Client: This site mixes oily methionines and phenylalanines with charged side chains and a proline-rich loop. How does an antibody cover the greasy parts while satisfying their polar neighbors? The target is a protein listed as RNA signal recognition particle 4.5S RNA.

Target sequence: MSYIDGFVIAVPTANKQKFIEHARHFDSLFIELGATRVIEAWGDDVPDGKVTDFSRAVQATAEETVAFSWVEWPDKATRHAGMKKMMEDPRMDPSTPGNPPMPFDGKRMIFGGFEPVVEVTA

Starting antibody Fv: VH: QVQLQQWGAGLLKPSETLSLTCAVYGGSIRNLYWSWIRQPPGKGLEWIGEIDEYGNANYNPSLKSRVTMSVDTSKNQFSLKVSSVTAADTAVYFCAREGLYLQVLDVWGKGTTVTVSS VL: QSVLTQPPSASGTPGQRVSISCSGSSSNIGSEDVWWYQQLPGTAPKLLIFQDDIRPSGVPDRFSGSKSGTSASLAISGLRSEDEADYYCAAHDSIDLIIVFGTGTKVTVL

A model of the two together, with the target as the first chain:
């Protein structure tokens, strides 16, 4: 049964290209750790809600764009093994010298693991 | 590999201010939370508080009135002050890093013993 | 401050299994990941388990974690003399916005 890690990120709009470069560097590491697919989606048509919305979820400012991203894993066990390796991999540590600087405020990023409960394909 | 080195005065009199500093080597202080934790002799771990590179801090409510943390990004360091100390503040004090993705205290300093005497 | 409750001690003979409970609330263990530390005498705590049941590299597979409801457990199988240490659970608390440690368990190898 597949498994997903999801992310919502407030990224300064001026940093879009830096975000893409950062994502290319780190997303390949997820694949190396056993993920099957990584998607980084830049906010295009993200409406304001009456109660809540993507922007409020991450405290995005008028100068920021919301990115919606996810990592697909073949199963939860592979995801857990990947998390173990990630814990120790300096390439995933934002404090490692030489890693691309984080082009967004990592403390406002929200994320978590999700078990798919409905999957419909074309 | 990130390493933490900590220092400060180890012997204080009651009512003095405890002041400790932690330096980050092998990595940057940016984008993470940094914590202080203490352990009185023979007792358990107590989280004191955390701070980010902008000076935004969260403190243990039981200590909040006496605790101030600060950060110096140019030196890659963060610091703890505990005012009006008493014998109850005698403990080993640890600094620690909170990892961004796993949100656990994953790198610890070696500890600084602080004794408050009469 | 909220605290996670652990038994003050646990013991066993070499080769036995020892389990350490960690009781919390809905605002910490019930909604947040649990992690565990091993603390040898005179040293800083060492991360033993994170995300409830994942071991960092270098931690033997005889250490395992689990969580159910507002309680978590650390198990040490095949107990060895070097496992004699203090053990602490920890979690974030989503209401108080703090890190909460367990009260600690001293494991003795007989």
């Amino acid at each position: 049964m597949s498994y997903i890690d999801g992310f919502v990120i407030a990224v300064p709009t001026a940093n879009k290209q830096k975000f893409i470069e950062h994502a290319r560097h780190f997303d390949s590491l997820f694949i190396e750790l056993g993920a099957t697919r990584v998607i980084e989606a830049w906010g295009d048509d993200v409406p304001d809600g009456k109660v809540t919305d993507f922007s409020r979820a991450v405290q995005a400012t008028a100068e920021e764009t919301v990115a919606f991203s996810w990592v697909e894993w073949p199963d939860k066990a592979t995801r857990h093994a990947g998390m173990k390796k990630m814990m120790e991999d300096p390439r995933m540590d934002p404090s490692t010298p030489g890693n691309p600087p984080m082009p967004f405020d990592g403390k406002r990023m929200i994320f978590g693991g999700f078990e798919p409960v409905v999957e419909v394909t074309a | 590999q990130v390493q933490l080195q900590q220092w400060g005065a180890g012997l204080l009199k009651p009512s003095e201010t405890l002041s400790l500093t932690c330096a980050v080597y092998g990595g940057s202080i940016r984008n993470l939370y940094w914590s202080w934790i203490r352990q009185p002799p023979g007792k358990g771990l107590e989280w004191i508080g955390e701070i980010d590179e902008y000076g935004n801090a969260n403190y243990n409510p039981s200590l909040k009135s006496r605790v101030t943390m600060s950060v110096d990004t140019s030196k890659n360091q963060f610091s703890l002050k505990v005012s009006s100390v008493t014998a109850a503040d005698t403990a080993v004090y640890f600094c620690a890093r909170e990892g961004l993705y796993l949100q656990v205290l994953d790198v610890w300093g070696k500890g600084t013993t602080v004794t408050v005497s009469s | 401050q909220s605290v996670l409750t652990q038994p003050p001690s646990a013991s066993g003979t070499p080769g036995q299994r020892v389990s350490i409970s960690c009781s919390g609330s809905s605002s910490n263990i019930g909604s947040e990941d649990v992690w565990w530390y091993q603390q040898l005498p005179g040293t800083a705590p060492k991360l033993l388990i994170f995300q409830d049941d994942i071991r960092p590299s270098g931690v033997p597979d005889r250490f395992s974690g689990s969580k159910s409801g507002t309680s978590a457990s650390l198990a040490i199988s095949g107990l060895r003399s070097e496992d004699e240490a203090d053990y602490y659970c920890a979690a974030h608390d989503s209401i108080d916005l703090i890190i909460v440690f367990g009260t600690g368990t001293k494991v003795t190898v007989l």

Consultant: All structures here, and all verdicts on binding, are computed rather than measured. Binder residues carry VH or VL, and the rest belong to the target. Numbering runs sequentially along each chain.

Client: The starting antibody has no reliable placement on the target, so no contacts can be assigned. What does VH Gly99 to Asn, in CDR-H3, do?

Consultant: It is predicted to boost binding greatly, and it carries forward. A defined complex appears, although the asparagine makes no lasting target contact. Replacing a flexible glycine may restrict the loop to a useful shape.

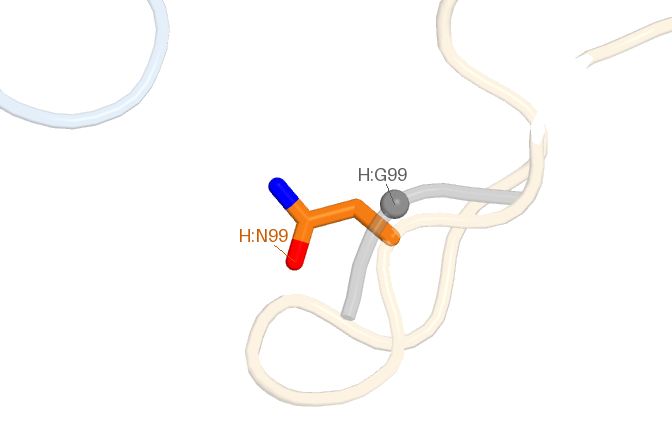
VH Gly99 to Asn, old side chain gray and new orange; target residues, blue in close-ups, are too distant to appear. These views use one predicted model apiece and draw its polar contacts as dashes; the discussion ignores those that don't recur across predictions.

Client: Next come VH Ser28 to Gly, VH Arg97 to Lys, VL Asp53 to Thr and VL Ile54 to Ser. The serine's backbone hydrogen-bonds to that of Ser95, while the arginine bonds to Ser95 and forms a salt bridge with Asp93. The aspartate grazes His80, and the isoleucine lies against His80, Met83 and Lys84.

Consultant: The calculation strongly disfavors this design. No credible complex remains. Disturbing both the loop and helix contacts may be responsible, but no single substitution can be blamed.

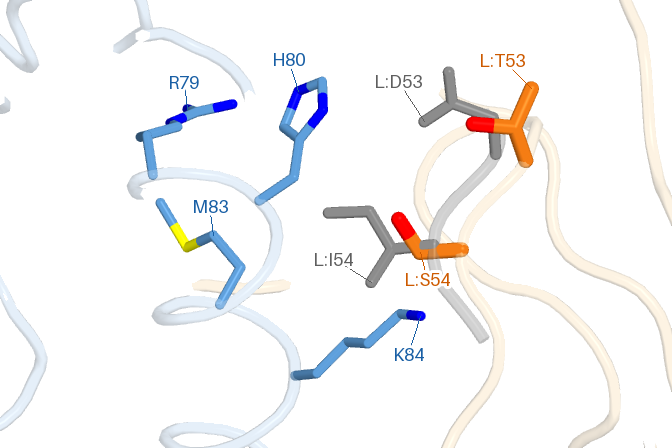
VL Ile54 to Ser and VL Asp53 to Thr, with target Arg79, His80, Met83 and Lys84.

Client: What about VH Leu102 to Val alone? This CDR-H3 leucine rests on Met87.

Consultant: Affinity is expected to fall sharply. Valine still meets Met87, and VH Leu100 gains Pro94, but VL Gln51 loses Met83. The shorter, beta-branched side chain may change how its neighbors sit.

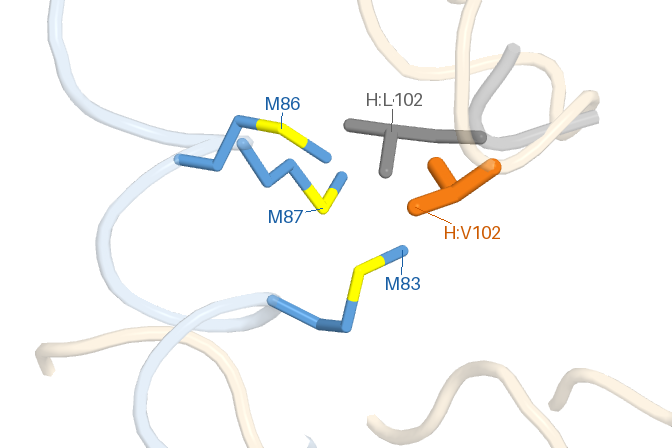
VH Leu102 to Val, with target Met83, Met86 and Met87.

Client: Consider VH Gly27 to Thr, VH Asn31 to Met and VH Asp52 to Gln. The glycine skims Ser95 and Pro97, the asparagine contacts Met102, and the aspartate forms a salt bridge with Lys107.

Consultant: Together they are predicted to diminish binding greatly, leaving the antibody's position uncertain. Removing the charge opposite Lys107 is one plausible contributor.

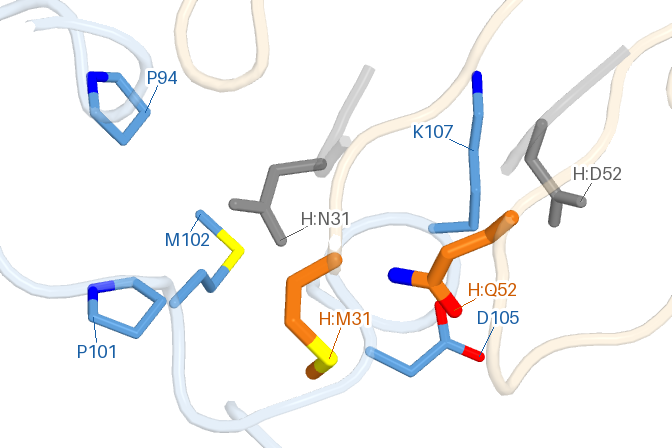
VH Asn31 to Met and VH Asp52 to Gln, with target Pro94, Pro101, Met102 and Lys107.

Client: Another design has VH Leu32 to Val, VH Leu102 to Ile, VL Gln51 to Phe and VL Arg55 to Lys. The first leucine covers Pro94 and Ser95, the second Met87. The glutamine hydrogen-bonds to Arg79 and contacts Met83, and the arginine brushes Lys84.

Consultant: It is heavily disfavored by the calculation, with no dependable binding arrangement. Phenylalanine cannot replace glutamine's hydrogen bond, and both leucine replacements alter branching; either could matter.

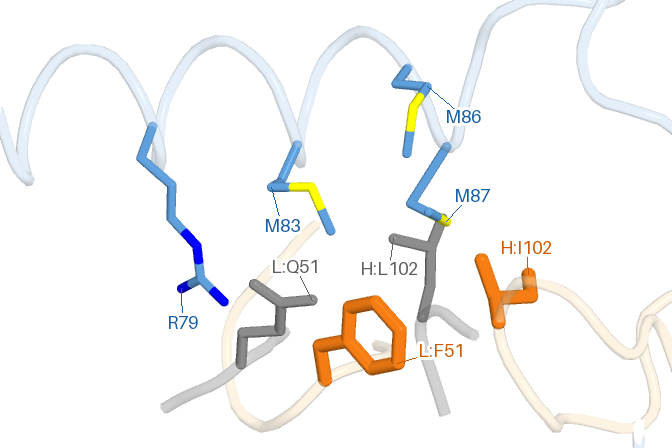
VL Gln51 to Phe and VH Leu102 to Ile, with target Arg79, Met83, Met86 and Met87.

Client: And VH Gly27 to Asp, where CDR-H1 just reaches Ser95 and Pro97?

Consultant: That is expected to reduce affinity substantially. The aspartate hydrogen-bonds to Ser95, and VH Asn31 to the Met102 backbone, but VH Ser28 loses its backbone bond to Ser95. The new charge also sits near Asp93. Repulsion and the lost bond probably outweigh the gains.

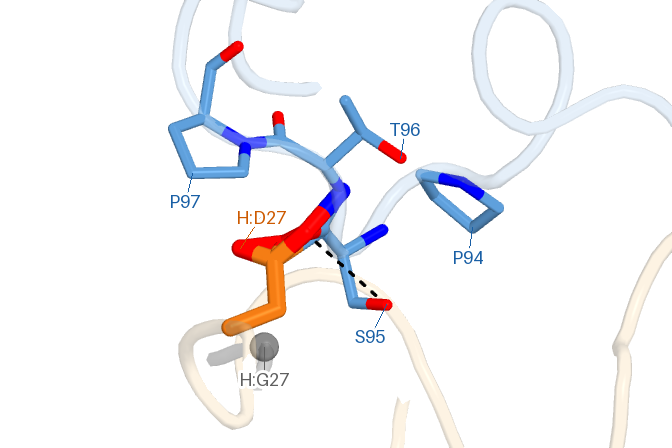
VH Gly27 to Asp, with target Pro94, Ser95, Thr96 and Pro97.

Client: How does VH Leu32 to Tyr fare, given that the leucine lies on Pro94 and Ser95?

Consultant: It is predicted to diminish binding. Tyrosine keeps Ser95 and hydrogen-bonds to Asp93, while Lys107 gains contacts, including a salt bridge from VH Glu53. Packing against Pro94 disappears, however, suggesting that this nonpolar fit matters.

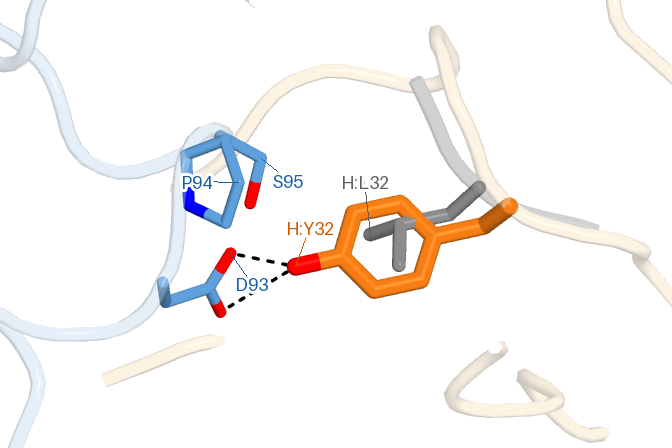
VH Leu32 to Tyr, with target Asp93, Pro94 and Ser95.

Client: Now take VH Tyr33 to Trp, VH Asp52 to Ser, VH Asn56 to Leu and VL Arg55 to Tyr. The tyrosine leans on Lys107, the aspartate pairs with its charge, and the asparagine grazes it. The arginine lightly touches Lys84.

Consultant: A large loss of affinity is expected. Tryptophan keeps Lys107, but the serine and leucine do not engage it. The new tyrosine only brushes Lys84, and VH Asn31 gains Pro101 and a bond to the Met102 backbone. The missing salt bridge is a likely cost, though it is not isolated.

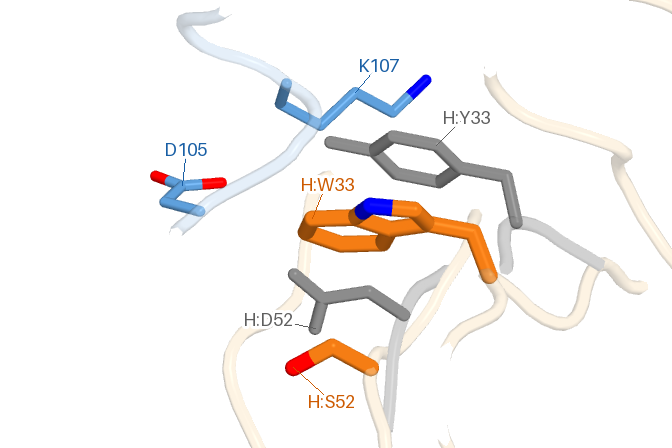
VH Tyr33 to Trp and VH Asp52 to Ser, with target Asp105 and Lys107.

Client: What of VH Ser28 to Thr, VH Trp34 to Tyr, VL Asp53 to Glu and VL Asp96 to Ala? The serine has its backbone bond to Ser95, VL Asp53 skims His80, and the others lack persistent contacts.

Consultant: The calculation favors this set, which becomes the best design so far. Threonine keeps the backbone bond and adds another hydrogen bond to the Ser95 backbone, while the longer glutamate settles against His80. Either could help, as could indirect effects of the other two, which still lack steady contacts.

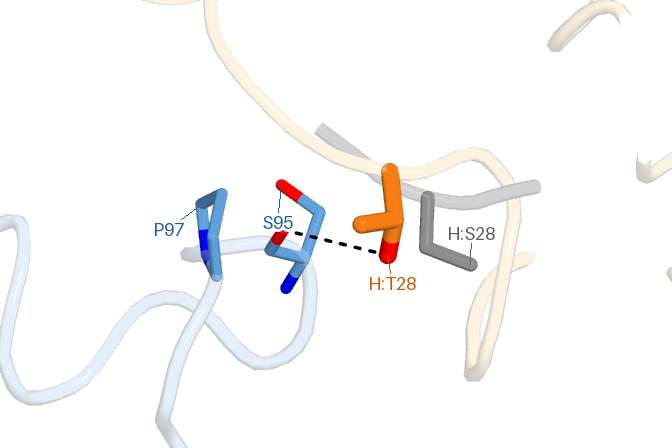
VH Ser28 to Thr, with target Ser95 and Pro97.

Client: From there, suppose VH Leu32 to Lys, VH Asp52 to Glu and VL Glu53 to Arg. Here the leucine lightly touches Pro94 and Ser95, the aspartate pairs with Lys107, and the glutamate rests on His80.

Consultant: Predicted binding drops steeply. Lysine gains a salt bridge to Asp93, but VH Glu52 loses Lys107 and the arginine only grazes His80. The Lys107 pairing seems to depend on side-chain length as well as charge.

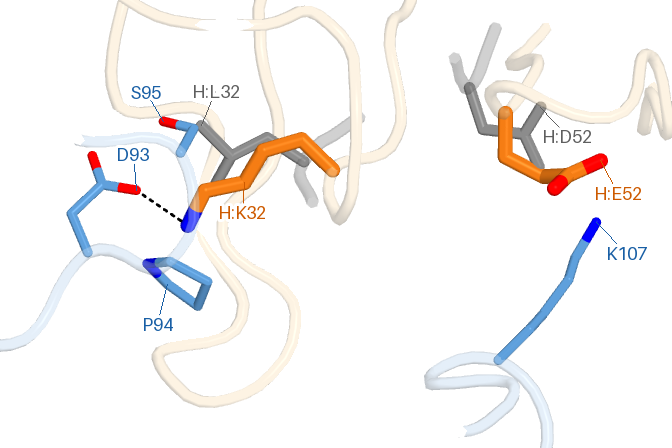
VH Leu32 to Lys and VH Asp52 to Glu, with target Asp93, Pro94, Ser95 and Lys107.

Client: How about VH Asn31 to Asp, VH Asn99 to Ala, VH Gln103 to Gly and VL Gln51 to His? In order, the old residues brush Pro101 and Met102, graze Pro94, contact Phe111, and hydrogen-bond to Arg79.

Consultant: They are expected to reduce affinity. The aspartate engages Pro94 and Met102, VH Arg30 gains loop contacts, and alanine skims Met87. Histidine keeps the Arg79 bond and adds His80 and Met83. Yet glycine loses Phe111, and VH Tyr101 loses Phe7, Met83 and Phe111. That hydrophobic packing may be worth more than all the additions.

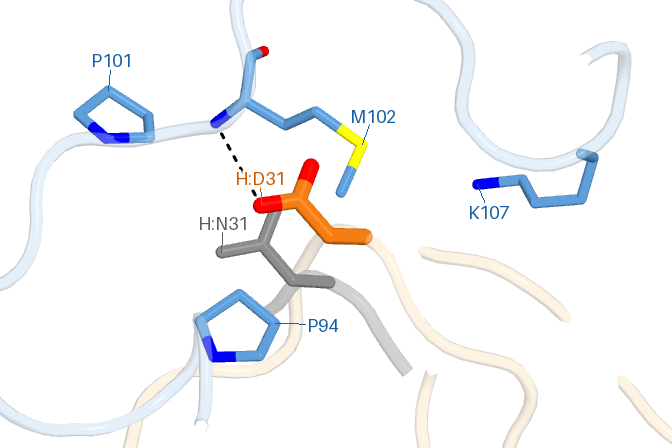
VH Asn31 to Asp, with target Pro94, Pro101, Met102 and Lys107.

Client: Next are VH Thr28 to Leu, VH Tyr101 to Asp and VL Pro56 to Glu. The threonine bonds to Ser95, the tyrosine nestles among Phe7, Met83, Met86 and Phe111, and the proline brushes Lys84 and Glu88.

Consultant: This design is strongly disfavored by the calculation and yields no trustworthy complex. A small charged group probably suits that oily patch poorly, although the other substitutions may contribute.

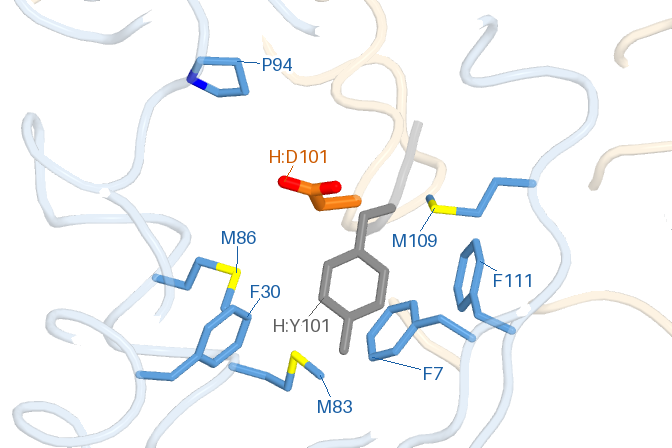
VH Tyr101 to Asp, with target residues including Phe7, Met83, Met86 and Phe111.

Client: And VH Thr28 to Gln, VH Asn56 to Tyr, VH Asp106 to Leu and VL Pro56 to Asn? The threonine and proline have those same contacts, the asparagine has no steady partner, and the aspartate just reaches Met87.

Consultant: These are predicted to diminish binding severely. The antibody has no reliable placement, so contacts cannot explain why. Losing threonine's fit at Ser95 or proline's rigidity might play a part.

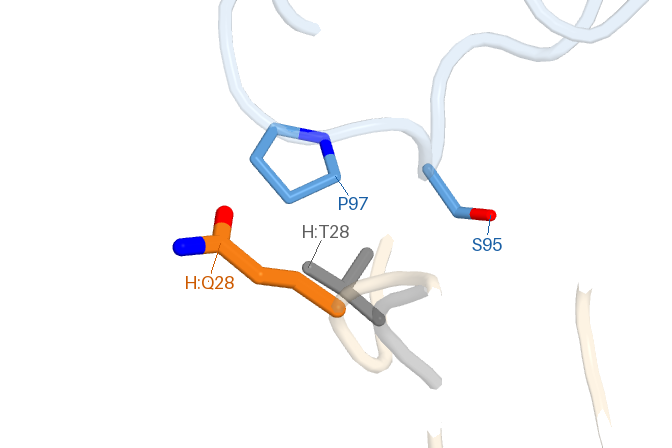
VH Thr28 to Gln, with target Ser95 and Pro97.

Client: Consider VH Tyr33 to Leu, VH Glu53 to Gln and VL Asp33 to Tyr. The old tyrosine lies against Lys107, and neither acid has a lasting contact.

Consultant: They are expected to enhance affinity, and all three join the best design so far. Leucine keeps the Lys107 packing, glutamine has no steady partner, and the new tyrosine grazes Arg79. These contacts do not clearly explain the gain.

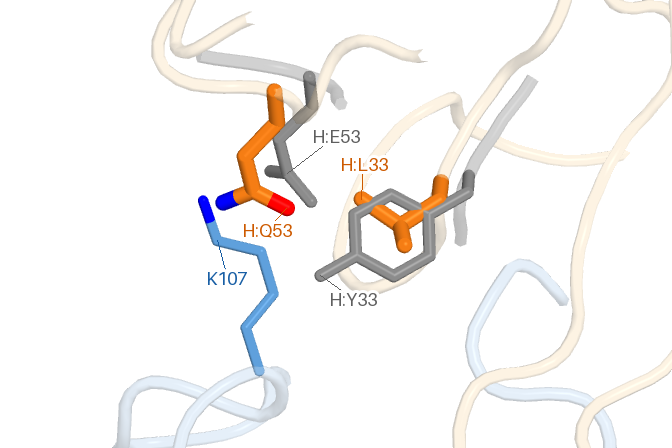
VH Tyr33 to Leu and VH Glu53 to Gln, with target Lys107.

Client: What does VH Asn56 to Ser do? This CDR-H2 asparagine now brushes Lys107.

Consultant: Predicted binding is essentially unchanged, and the asparagine stays. Serine touches Lys107 just as lightly, so the two seem interchangeable here.

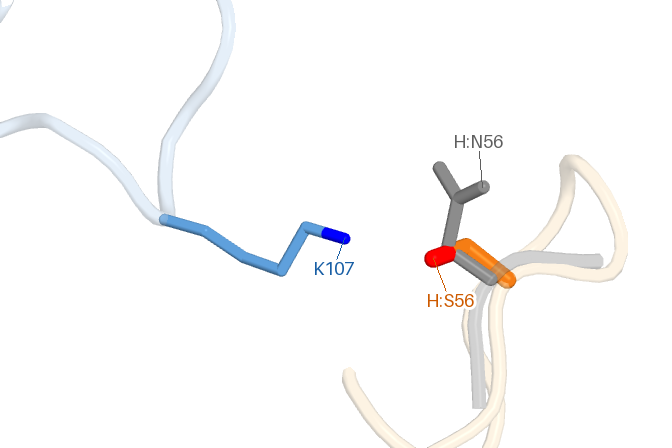
VH Asn56 to Ser, with target Lys107.

Client: Take VH Gly27 to Thr, VH Arg97 to Tyr and VH Tyr101 to Asp. The glycine skims Ser95 and Pro97, the arginine bonds to Asp93 and Ser95, and the tyrosine covers Phe7, Met83, Met86 and Phe111.

Consultant: The calculation disfavors them by a wide margin. The antibody shifts, the new threonine and tyrosine lack stable contacts, and the aspartate only grazes Met92, Met109 and Phe111. VH Thr28 loses its backbone pairing with Ser95, and VH Leu32 loses Pro94. Removing polar and hydrophobic anchors together probably unseats the interface.

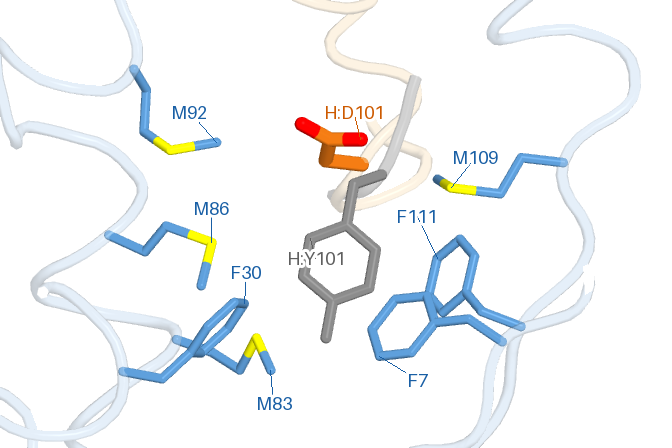
VH Tyr101 to Asp, with target residues including Phe7, Met92, Met109 and Phe111.

Client: What about VH Leu33 to Arg, VH Leu102 to Tyr and VL Gln51 to Ile? The leucines contact Lys107 and Met87 respectively, and the glutamine hydrogen-bonds to Arg79.

Consultant: They are expected to reduce affinity greatly. Arginine still meets Lys107, and tyrosine spans Met83, Met86 and Met87, bonding to the Met87 backbone. Isoleucine trades the Arg79 bond for contact with Met83. Meanwhile VL Leu47 loses Met87 and VL Phe50 loses Met83. Crowding, like charges at Lys107 and the lost bond could each contribute.

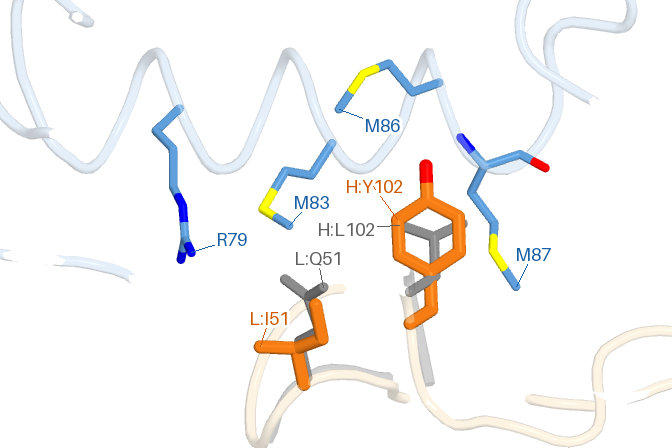
VH Leu102 to Tyr and VL Gln51 to Ile, with target Arg79, Met83, Met86 and Met87.

Client: Which design is best overall?

Consultant: In VH, it combines Ser28 to Thr, Tyr33 to Leu, Trp34 to Tyr, Glu53 to Gln and Gly99 to Asn. In VL, it has Asp33 to Tyr, Asp53 to Glu and Asp96 to Ala. Its interface is confidently modelled, and it is predicted to bind far better than the start.

Its sequence: VH: QVQLQQWGAGLLKPSETLSLTCAVYGGTIRNLLYSWIRQPPGKGLEWIGEIDQYGNANYNPSLKSRVTMSVDTSKNQFSLKVSSVTAADTAVYFCARENLYLQVLDVWGKGTTVTVSS VL: QSVLTQPPSASGTPGQRVSISCSGSSSNIGSEYVWWYQQLPGTAPKLLIFQDEIRPSGVPDRFSGSKSGTSASLAISGLRSEDEADYYCAAHDSIALIIVFGTGTKVTVL

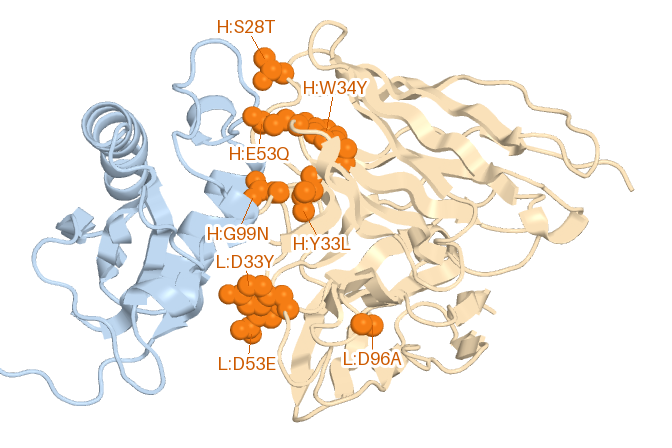
The whole final complex, target pale blue and binder pale orange, with side chains that differ from the start as orange spheres.

Client: So what does this target want from a binder?

Consultant: The predictions favor a hydrophobic center, with aromatic VH Tyr101 against Phe7, Met83, Met86 and Phe111, and VH Gln103 also on Phe111. VH Leu102 and the framework residues VL Leu47 and VL Phe50 cover Met87, while VL Ile54 lies along His80, Met83 and Lys84. Asparagine is strongly preferred to glycine at VH position 99, perhaps for loop shape.

Around that center, they favor well-fitted polar partners: VH Arg97 for Asp93 and Ser95, the VH Thr28 backbone for Ser95, VH Asp52 for Lys107, VL Gln51 for Arg79, VL Glu53 for His80 and VL Ser57 for Glu88. VH Leu32 and VH Leu33 add nonpolar packing on Pro94 and Lys107 respectively.

They disfavor aspartate at VH position 27, tyrosine at VH position 32 and valine at VH position 102. Replacing VH Asp52, VH Arg97, VH Tyr101 or VL Gln51 also looks costly, though that evidence comes only from combined substitutions. Throughout, new contacts tend not to pay when they displace existing ones.